Engineer: The surface this binder covers is a face of β-strands and neighbouring loops on cysteine dioxygenase from Alistipes. The binder is a helical miniprotein of 67 residues.

Target: MFRRSRGLRGFLLRPAGDEHPLTAFDDYSATAYRRTYLGRSPETGWEAIVMSWQEGNRTSIHAHPQFAGYHFADGTFRLEIFEPAAGGAARLTESAVVEGPCAFFAVGAPGRFDNHIHRITCLSDTGHSLHVYSDDALRGEVYREE

Starting binder: MGNVSEKTAQLFIELDAIAINSPEFKEAEDYAEKTMKEKGFSEEEKKQIKFLLKVVKYYHDNVQKRR

Predicted structure:
Amino acid sequence: MFRRSRGLRGFLLRPAGDEHPLTAFDDYSATAYRRTYLGRSPETGWEAIVMSWQEGNRTSIHAHPQFAGYHFADGTFRLEIFEPAAGGAARLTESAVVEGPCAFFAVGAPGRFDNHIHRITCLSDTGHSLHVYSDDALRGEVYREE
Amino acid sequence: MGNVSEKTAQLFIELDAIAINSPEFKEAEDYAEKTMKEKGFSEEEKKQIKFLLKVVKYYHDNVQKRR
Repeated sequence: MFRRSRGLRGFLLRPAGDEHPLTAFDDYSATAYRRTYLGRSPETGWEAIVMSWQEGNRTSIHAHPQFAGYHFADGTFRLEIFEPAAGGAARLTESAVVEGPCAFFAVGAPGRFDNHIHRITCLSDTGHSLHVYSDDALRGEVYREE
Repeated sequence: MGNVSEKTAQLFIELDAIAINSPEFKEAEDYAEKTMKEKGFSEEEKKQIKFLLKVVKYYHDNVQKRR
């Protein structure tokens, strides 16, 4: 579990012996991760996405709307946490390798898209995660590494 | 959109875990209802939780029906 940094909180989950339900999302991308859009609430603007990963799939260094929640069903991932730096860059402050099942969330400042800067890399053959955001995650700011 | 509280974020994570670990999705619904009453969730927070329950129900139901 990560130490809390910029509001990120983690939980260890133990499904009882059965294959995790998210493993059914088995359409993968060779060059990036696969997003399966579950939907968006017209009433609140929240959205949910399942991501299907293969080894080496890696996100940009990017930020989020106020709430970001992650459920890593299976797989092994490198989670990297950043803080903003000069000139549109971000500086790595924390890195950990985690293995699903586990979950994390962060609650940042309302009305902003620069919360909880991170990068996720899949290290296992496959992996699956649920992502829930309080607004359009694609509006999240993107950074270069310092 | 509305502000997101720590209690709403915490409840979501708990509902996700219940939905994954329980064969009966109603357990997640009952826990949400009890928690929202006991902790005094606002109407906006209830709408947020309503969406989250639909999300976890959707994949819970689809995975349970896979085989």

Analyst: The binder lays its first and third helices, plus its N-terminal loop, across that face. Every structure and outcome here is a computed prediction, not a measurement.

Engineer: Could Q48H with F51H, both in helix 3, cost the binder some of its grip?

Analyst: Yes, the predicted grip loosens sharply. Binder F51 lies across target G39 to S41 and W46 to A48, whereas the more polar histidine reaches only target T44. Position 48 loses target W46, and the binder shifts.

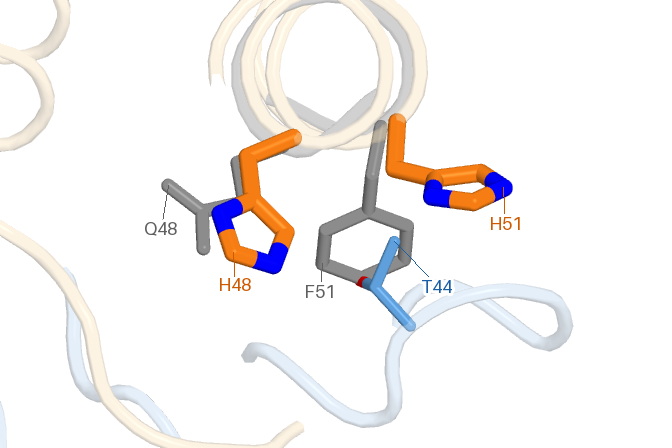
F51H and Q48H near target T44, with the old binder overlaid on the new pose; old side chains are gray, new ones orange and target residues blue. Only one of the repeated predictions is pictured each time, with dashes for its possible hydrogen bonds; the text follows the consensus of the predictions, so the two can differ.

Engineer: What do I20M and I49V do to the strength of the complex?

Analyst: They strengthen it in the prediction, so this becomes the working design. In helix 1, flexible M20 trades target H20 and P21 for H71, while binder F12 gains target G69 and Y70. Position 49 makes no lasting contact either way, so methionine is the likelier contributor.

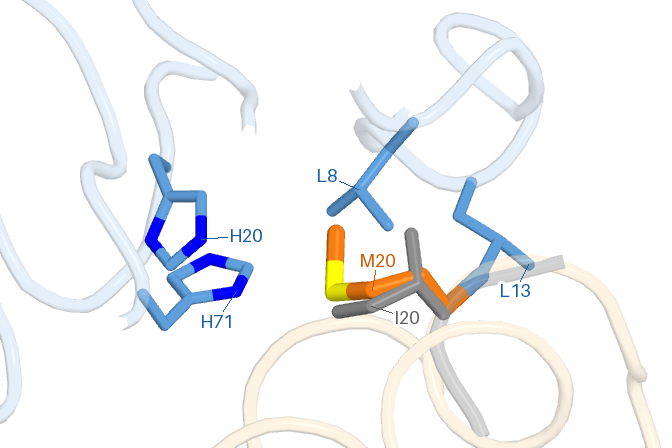
I20M with target L8, L13, H20 and H71, the old binder overlaid.

Engineer: Is the mutant with E6K, Q48G and V63M an upgrade or a downgrade?

Analyst: A large predicted downgrade. Binder position 6 loses only faint contacts, and M63 keeps target P21. G48 gives up most contact with target W46, and glycine may also destabilize helix 3.

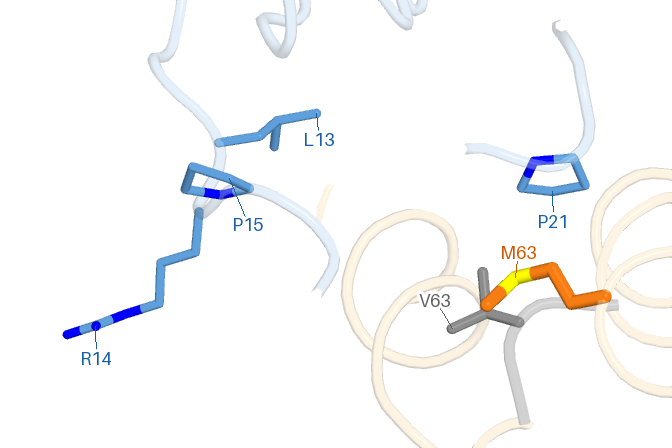
V63M with target L13, R14, P15 and P21.

Engineer: Are I13T, S22N and F51V harmful or helpful?

Analyst: Very harmful, the prediction suggests, with no reliable pose. Binder I13 normally covers target A103 to F105, and F51 covers the target's W46 strand. Shrinking both plausibly strips away nonpolar packing, while loop position 22 has no regular contact to lose.

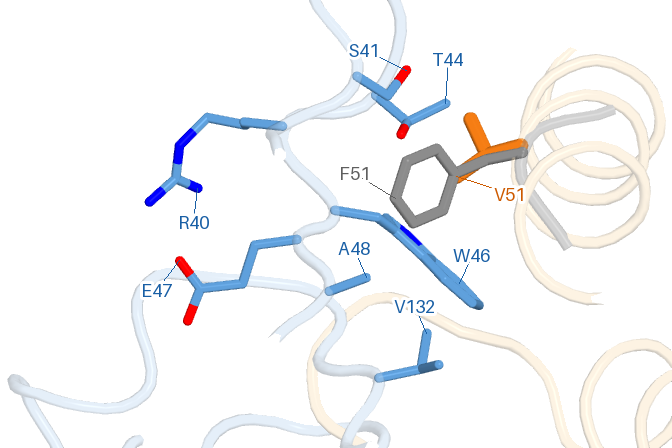
F51V placed on the earlier pose, near target S41, W46, A48 and V132.

Engineer: Against the working design, do V4I, M20I and Y59F improve binding?

Analyst: No, predicted binding declines steeply. Binder loop residue 4 loses its backbone hydrogen bond to target Q66. I20 and F59 find other nonpolar partners, but both leave target H71, and binder F12 slips off target F67, G69 and Y70.

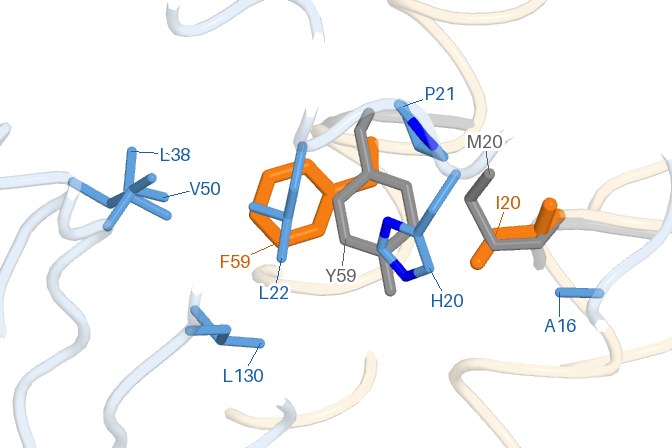
Y59F and M20I near target H20, P21, L22 and L130, the old binder overlaid.

Engineer: Should A9E, D16A and Y58R go into affinity maturation?

Analyst: No, together they are predicted to undermine binding badly, and the pose is uncertain. In the working design, A9 sits against target F67 and F105, D16 hydrogen-bonds to target H71, and Y58 meets target F25. Charges beside those phenylalanines could be costly, though no replacement is isolated.

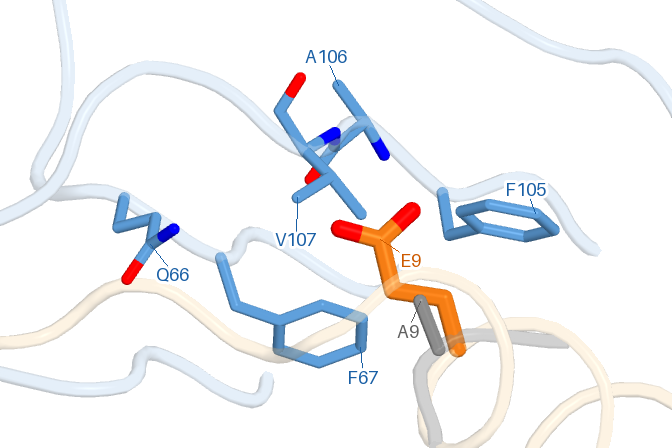
A9E placed on the earlier pose, near target F67, F105 and V107.

Engineer: Could L52A with Y59K loosen the grip?

Analyst: Yes, greatly, as modelled. Alanine at binder 52 no longer reaches target W46. K59 touches target H71 and L130 but offers no ring to pack with, and the binder moves, breaking the hydrogen bond from its N3 to target Q66.

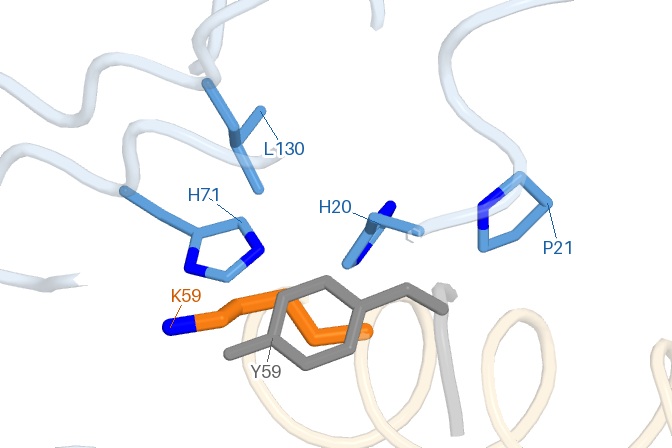
Y59K with target H20, P21, H71 and L130.

Engineer: What do V4S and M20L do to the complex?

Analyst: They are predicted to weaken it considerably. Binder L20 still meets target H71, but small, polar S4 loses target W46, Q66 and F67. That detached loop looks the likelier cause.

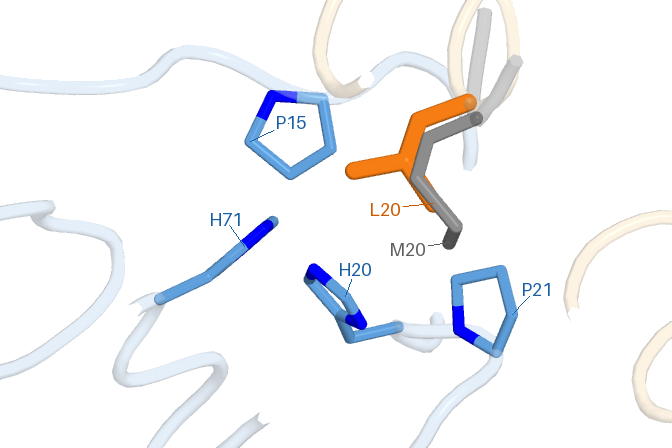
M20L with target P15, H20, P21 and H71, the old binder overlaid.

Engineer: Are M20F, Y59W and R66F an upgrade or a downgrade?

Analyst: A predicted upgrade, and the new working design. Binder F20 spreads over target L13 to A16 and P101. W59 keeps target H20 and H71 and adds L22, while F66 settles on target L38 and G39 where arginine only grazed the surface. Broader nonpolar coverage probably helps, but the credit cannot be divided.

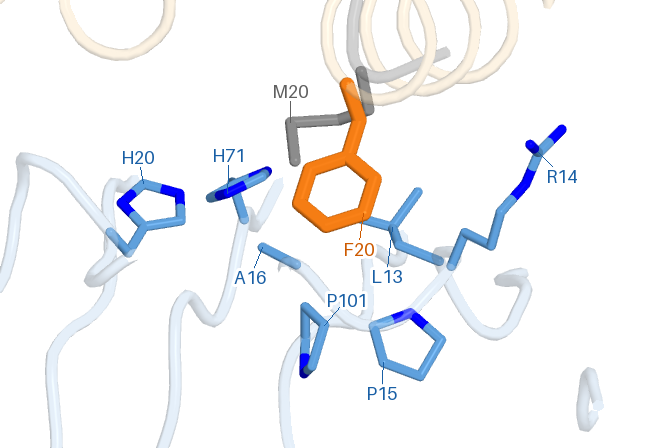
M20F with target L13 to A16, H20, H71 and P101.

Engineer: Are E6W and F66R harmful or helpful?

Analyst: Neither, by the prediction, so both are left out. Binder W6 swaps a salt bridge with target R9 for packing on target M1, R3 and F105, while R66 leaves target L38 and G39. The changes may cancel, or both may matter little.

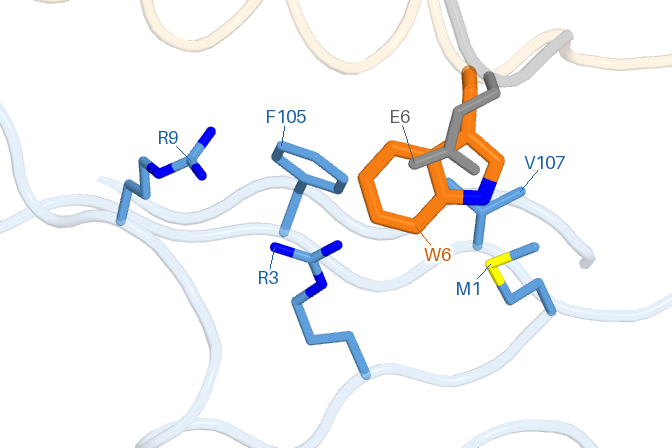
E6W with target M1, R3, R9, F105 and V107.

Engineer: Does the mutant with D16G, A17K and L52Q bind better than the working design?

Analyst: No, it is predicted to bind far worse, without a dependable pose. Glycine may loosen helix 1 beside target H71, lysine adds bulk near target L13, and glutamine puts a polar group where leucine meets target W46. Any could contribute.

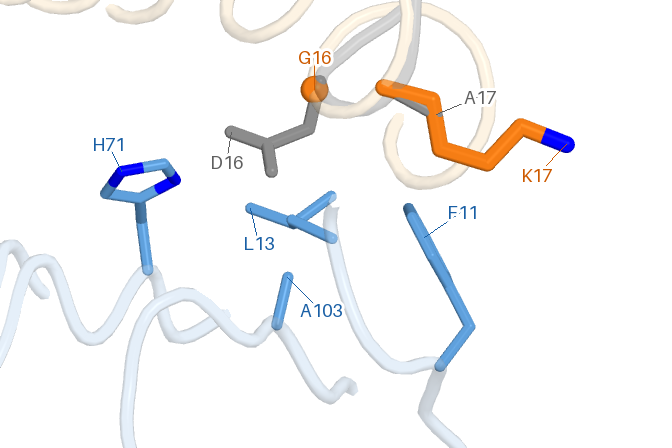
D16G and A17K placed on the earlier pose, near target F11, L13, H71 and A103.

Engineer: Should F20L, N21G and E44M go into maturation?

Analyst: They are optional, since predicted binding hardly moves, and the working design stays. Binder L20 keeps only target P101, G21 loses a hydrogen bond to target R14, and M44 just brushes target E43 and T44. The contacts around target R14 seem dispensable.

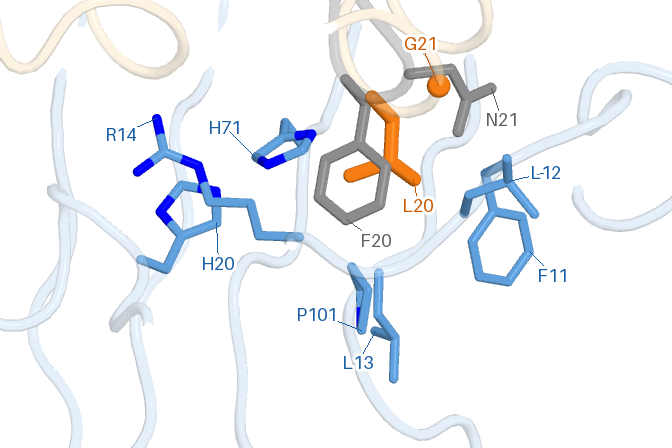
F20L and N21G with target F11 to R14, H20, H71 and P101.

Engineer: Could V4I with F51K cost some grip?

Analyst: Yes, a great deal is predicted to go. Binder I4 holds only target W46, again losing the bond to target Q66. K51 abandons the strand surface that phenylalanine covers, which presumably suits a charge poorly, and the binder repositions.

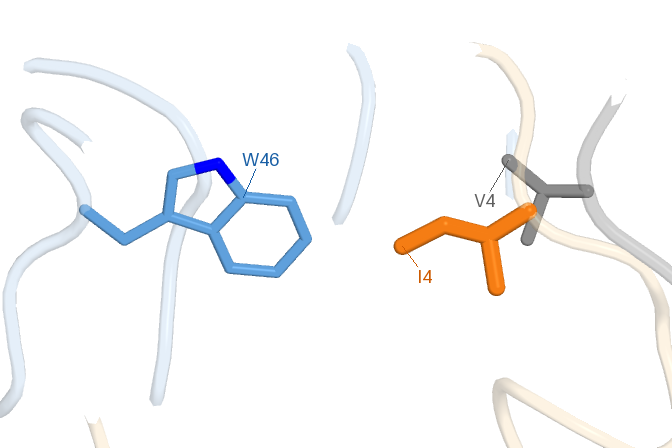
V4I beside target W46, the old binder overlaid.

Engineer: What do V4Y, E6W and V55F do to the strength of the complex?

Analyst: They weaken it severely in the model, leaving the pose unresolved. E6W appears earlier without overall harm, so suspicion falls on the valines. Rings may not fit where binder V4 meets target W46 and F67, or where V55 meets target A48, L130 and V132.

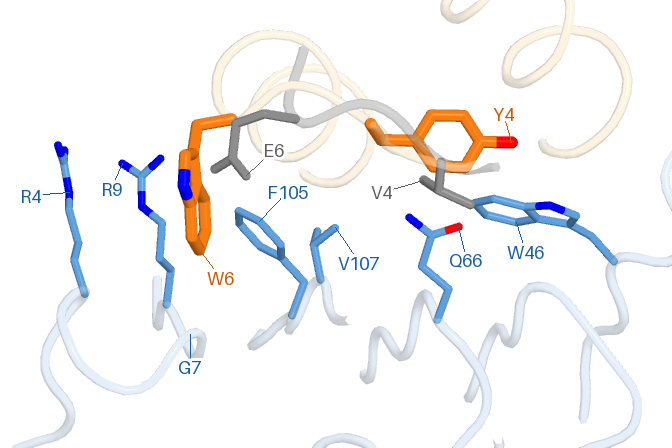
V4Y and E6W near target R9, W46, Q66, F105 and V107.

Engineer: Is N3L with E6V an upgrade or a downgrade?

Analyst: A predicted downgrade, though a milder one. Binder L3 trades a hydrogen bond to target Q66 for packing on target P110, and V6 cannot form the salt bridge with target R9. The pose shifts, drawing binder F51 and V55 off target V132.

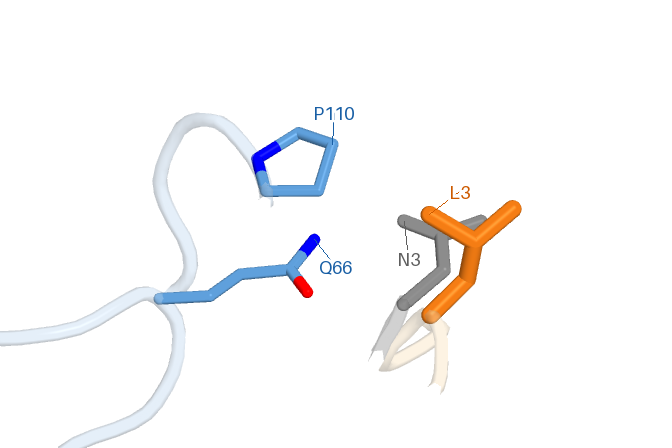
N3L with target Q66 and P110.

Engineer: Are F20V, Q48V and F51Q harmful or helpful?

Analyst: Strongly harmful, as computed. Binder V20 moves to target H20 and P21, V48 loses target W46, and Q51 merely skims target T44. The binder shifts and its V4 loses the bond to target Q66. Again, removing F51's ring is a likely cause.

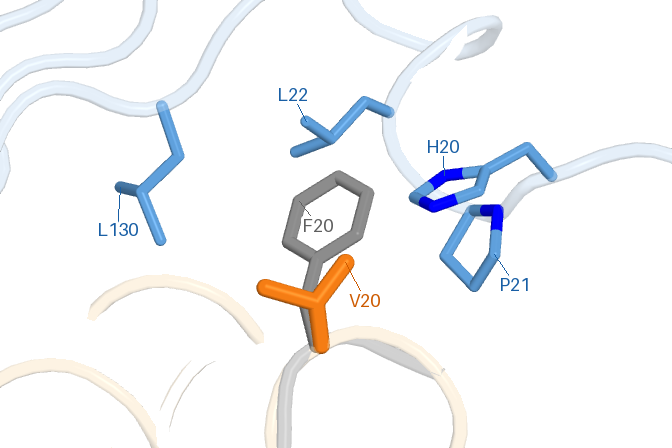
F20V with target H20, P21, L22 and L130, the old binder overlaid.

Engineer: Do Q10P and F12L improve on the working design?

Analyst: No, predicted binding falls a long way. Binder L12 keeps target F67 but loses G69 and F105, and the pose changes. Position 10 has little contact to lose, but proline may distort helix 1.

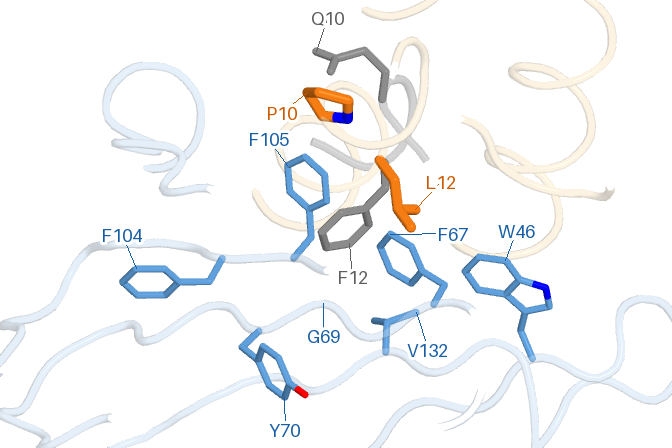
F12L and Q10P near target W46, F67, G69, Y70 and F105.

Engineer: Should D16A and Y58F go into maturation?

Analyst: Yes, they are predicted to boost binding and join the working design. Binder A16 still packs on target H71 without the hydrogen bond, and F58 keeps target F25 and L38. The binder resettles, its F12 gaining target L130 and V132. Shedding polar groups may make burial easier, and D16A alone seems an unlikely explanation for the earlier loss with A9E and Y58R.

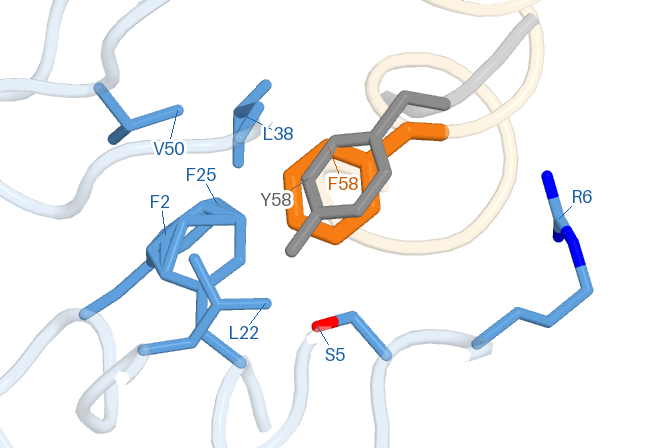
Y58F near target L22, F25, L38 and V50.

Engineer: Which design comes out best overall?

Analyst: That one, carrying D16A, I20F, I49V, Y58F, Y59W and R66F. It is predicted to bind far better than the start, with a confidently modelled interface.

Final binder: MGNVSEKTAQLFIELAAIAFNSPEFKEAEDYAEKTMKEKGFSEEEKKQVKFLLKVVKFWHDNVQKFR

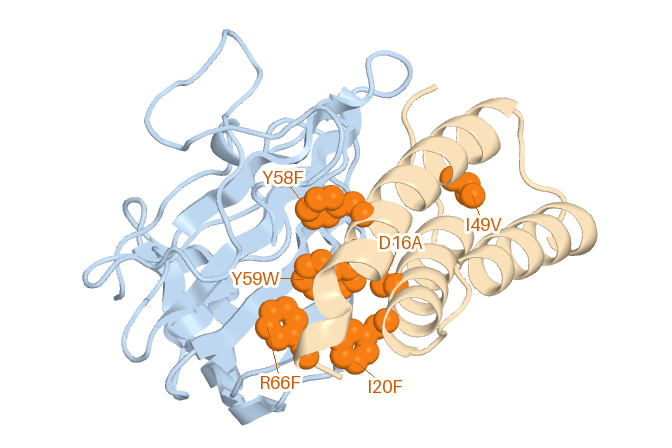
The final complex, with the target pale blue, the binder pale orange and side chains that differ from the start as orange spheres.

Engineer: What does this target want from a binder?

Analyst: The predictions favor nonpolar side chains of well-matched size, although replacements always come in groups, so individual roles are inferred. Binder F51, supported by Q48 and L52, covers the strand around target W46. V4 fits against target W46 and F67, with its backbone bonded to target Q66. In helix 1, small A9, aromatic F12 and aliphatic I13 cover the target's F67 and F105 region, while compact V55 in helix 3 meets target A48 and L130.

Around target H71, the predictions favor alanine at binder 16, phenylalanine or leucine at 20, and tryptophan at 59, which finally hydrogen-bonds to that histidine. Phenylalanine at binder 58 suits target F25 and L38, while positions 6 and 66 look more forgiving. They disfavor losing the rings at 12 and 51, resizing the valines at 4 and 55, putting charged or polar groups at 9, 51 or 52, and placing glycine or proline inside the contacting helices.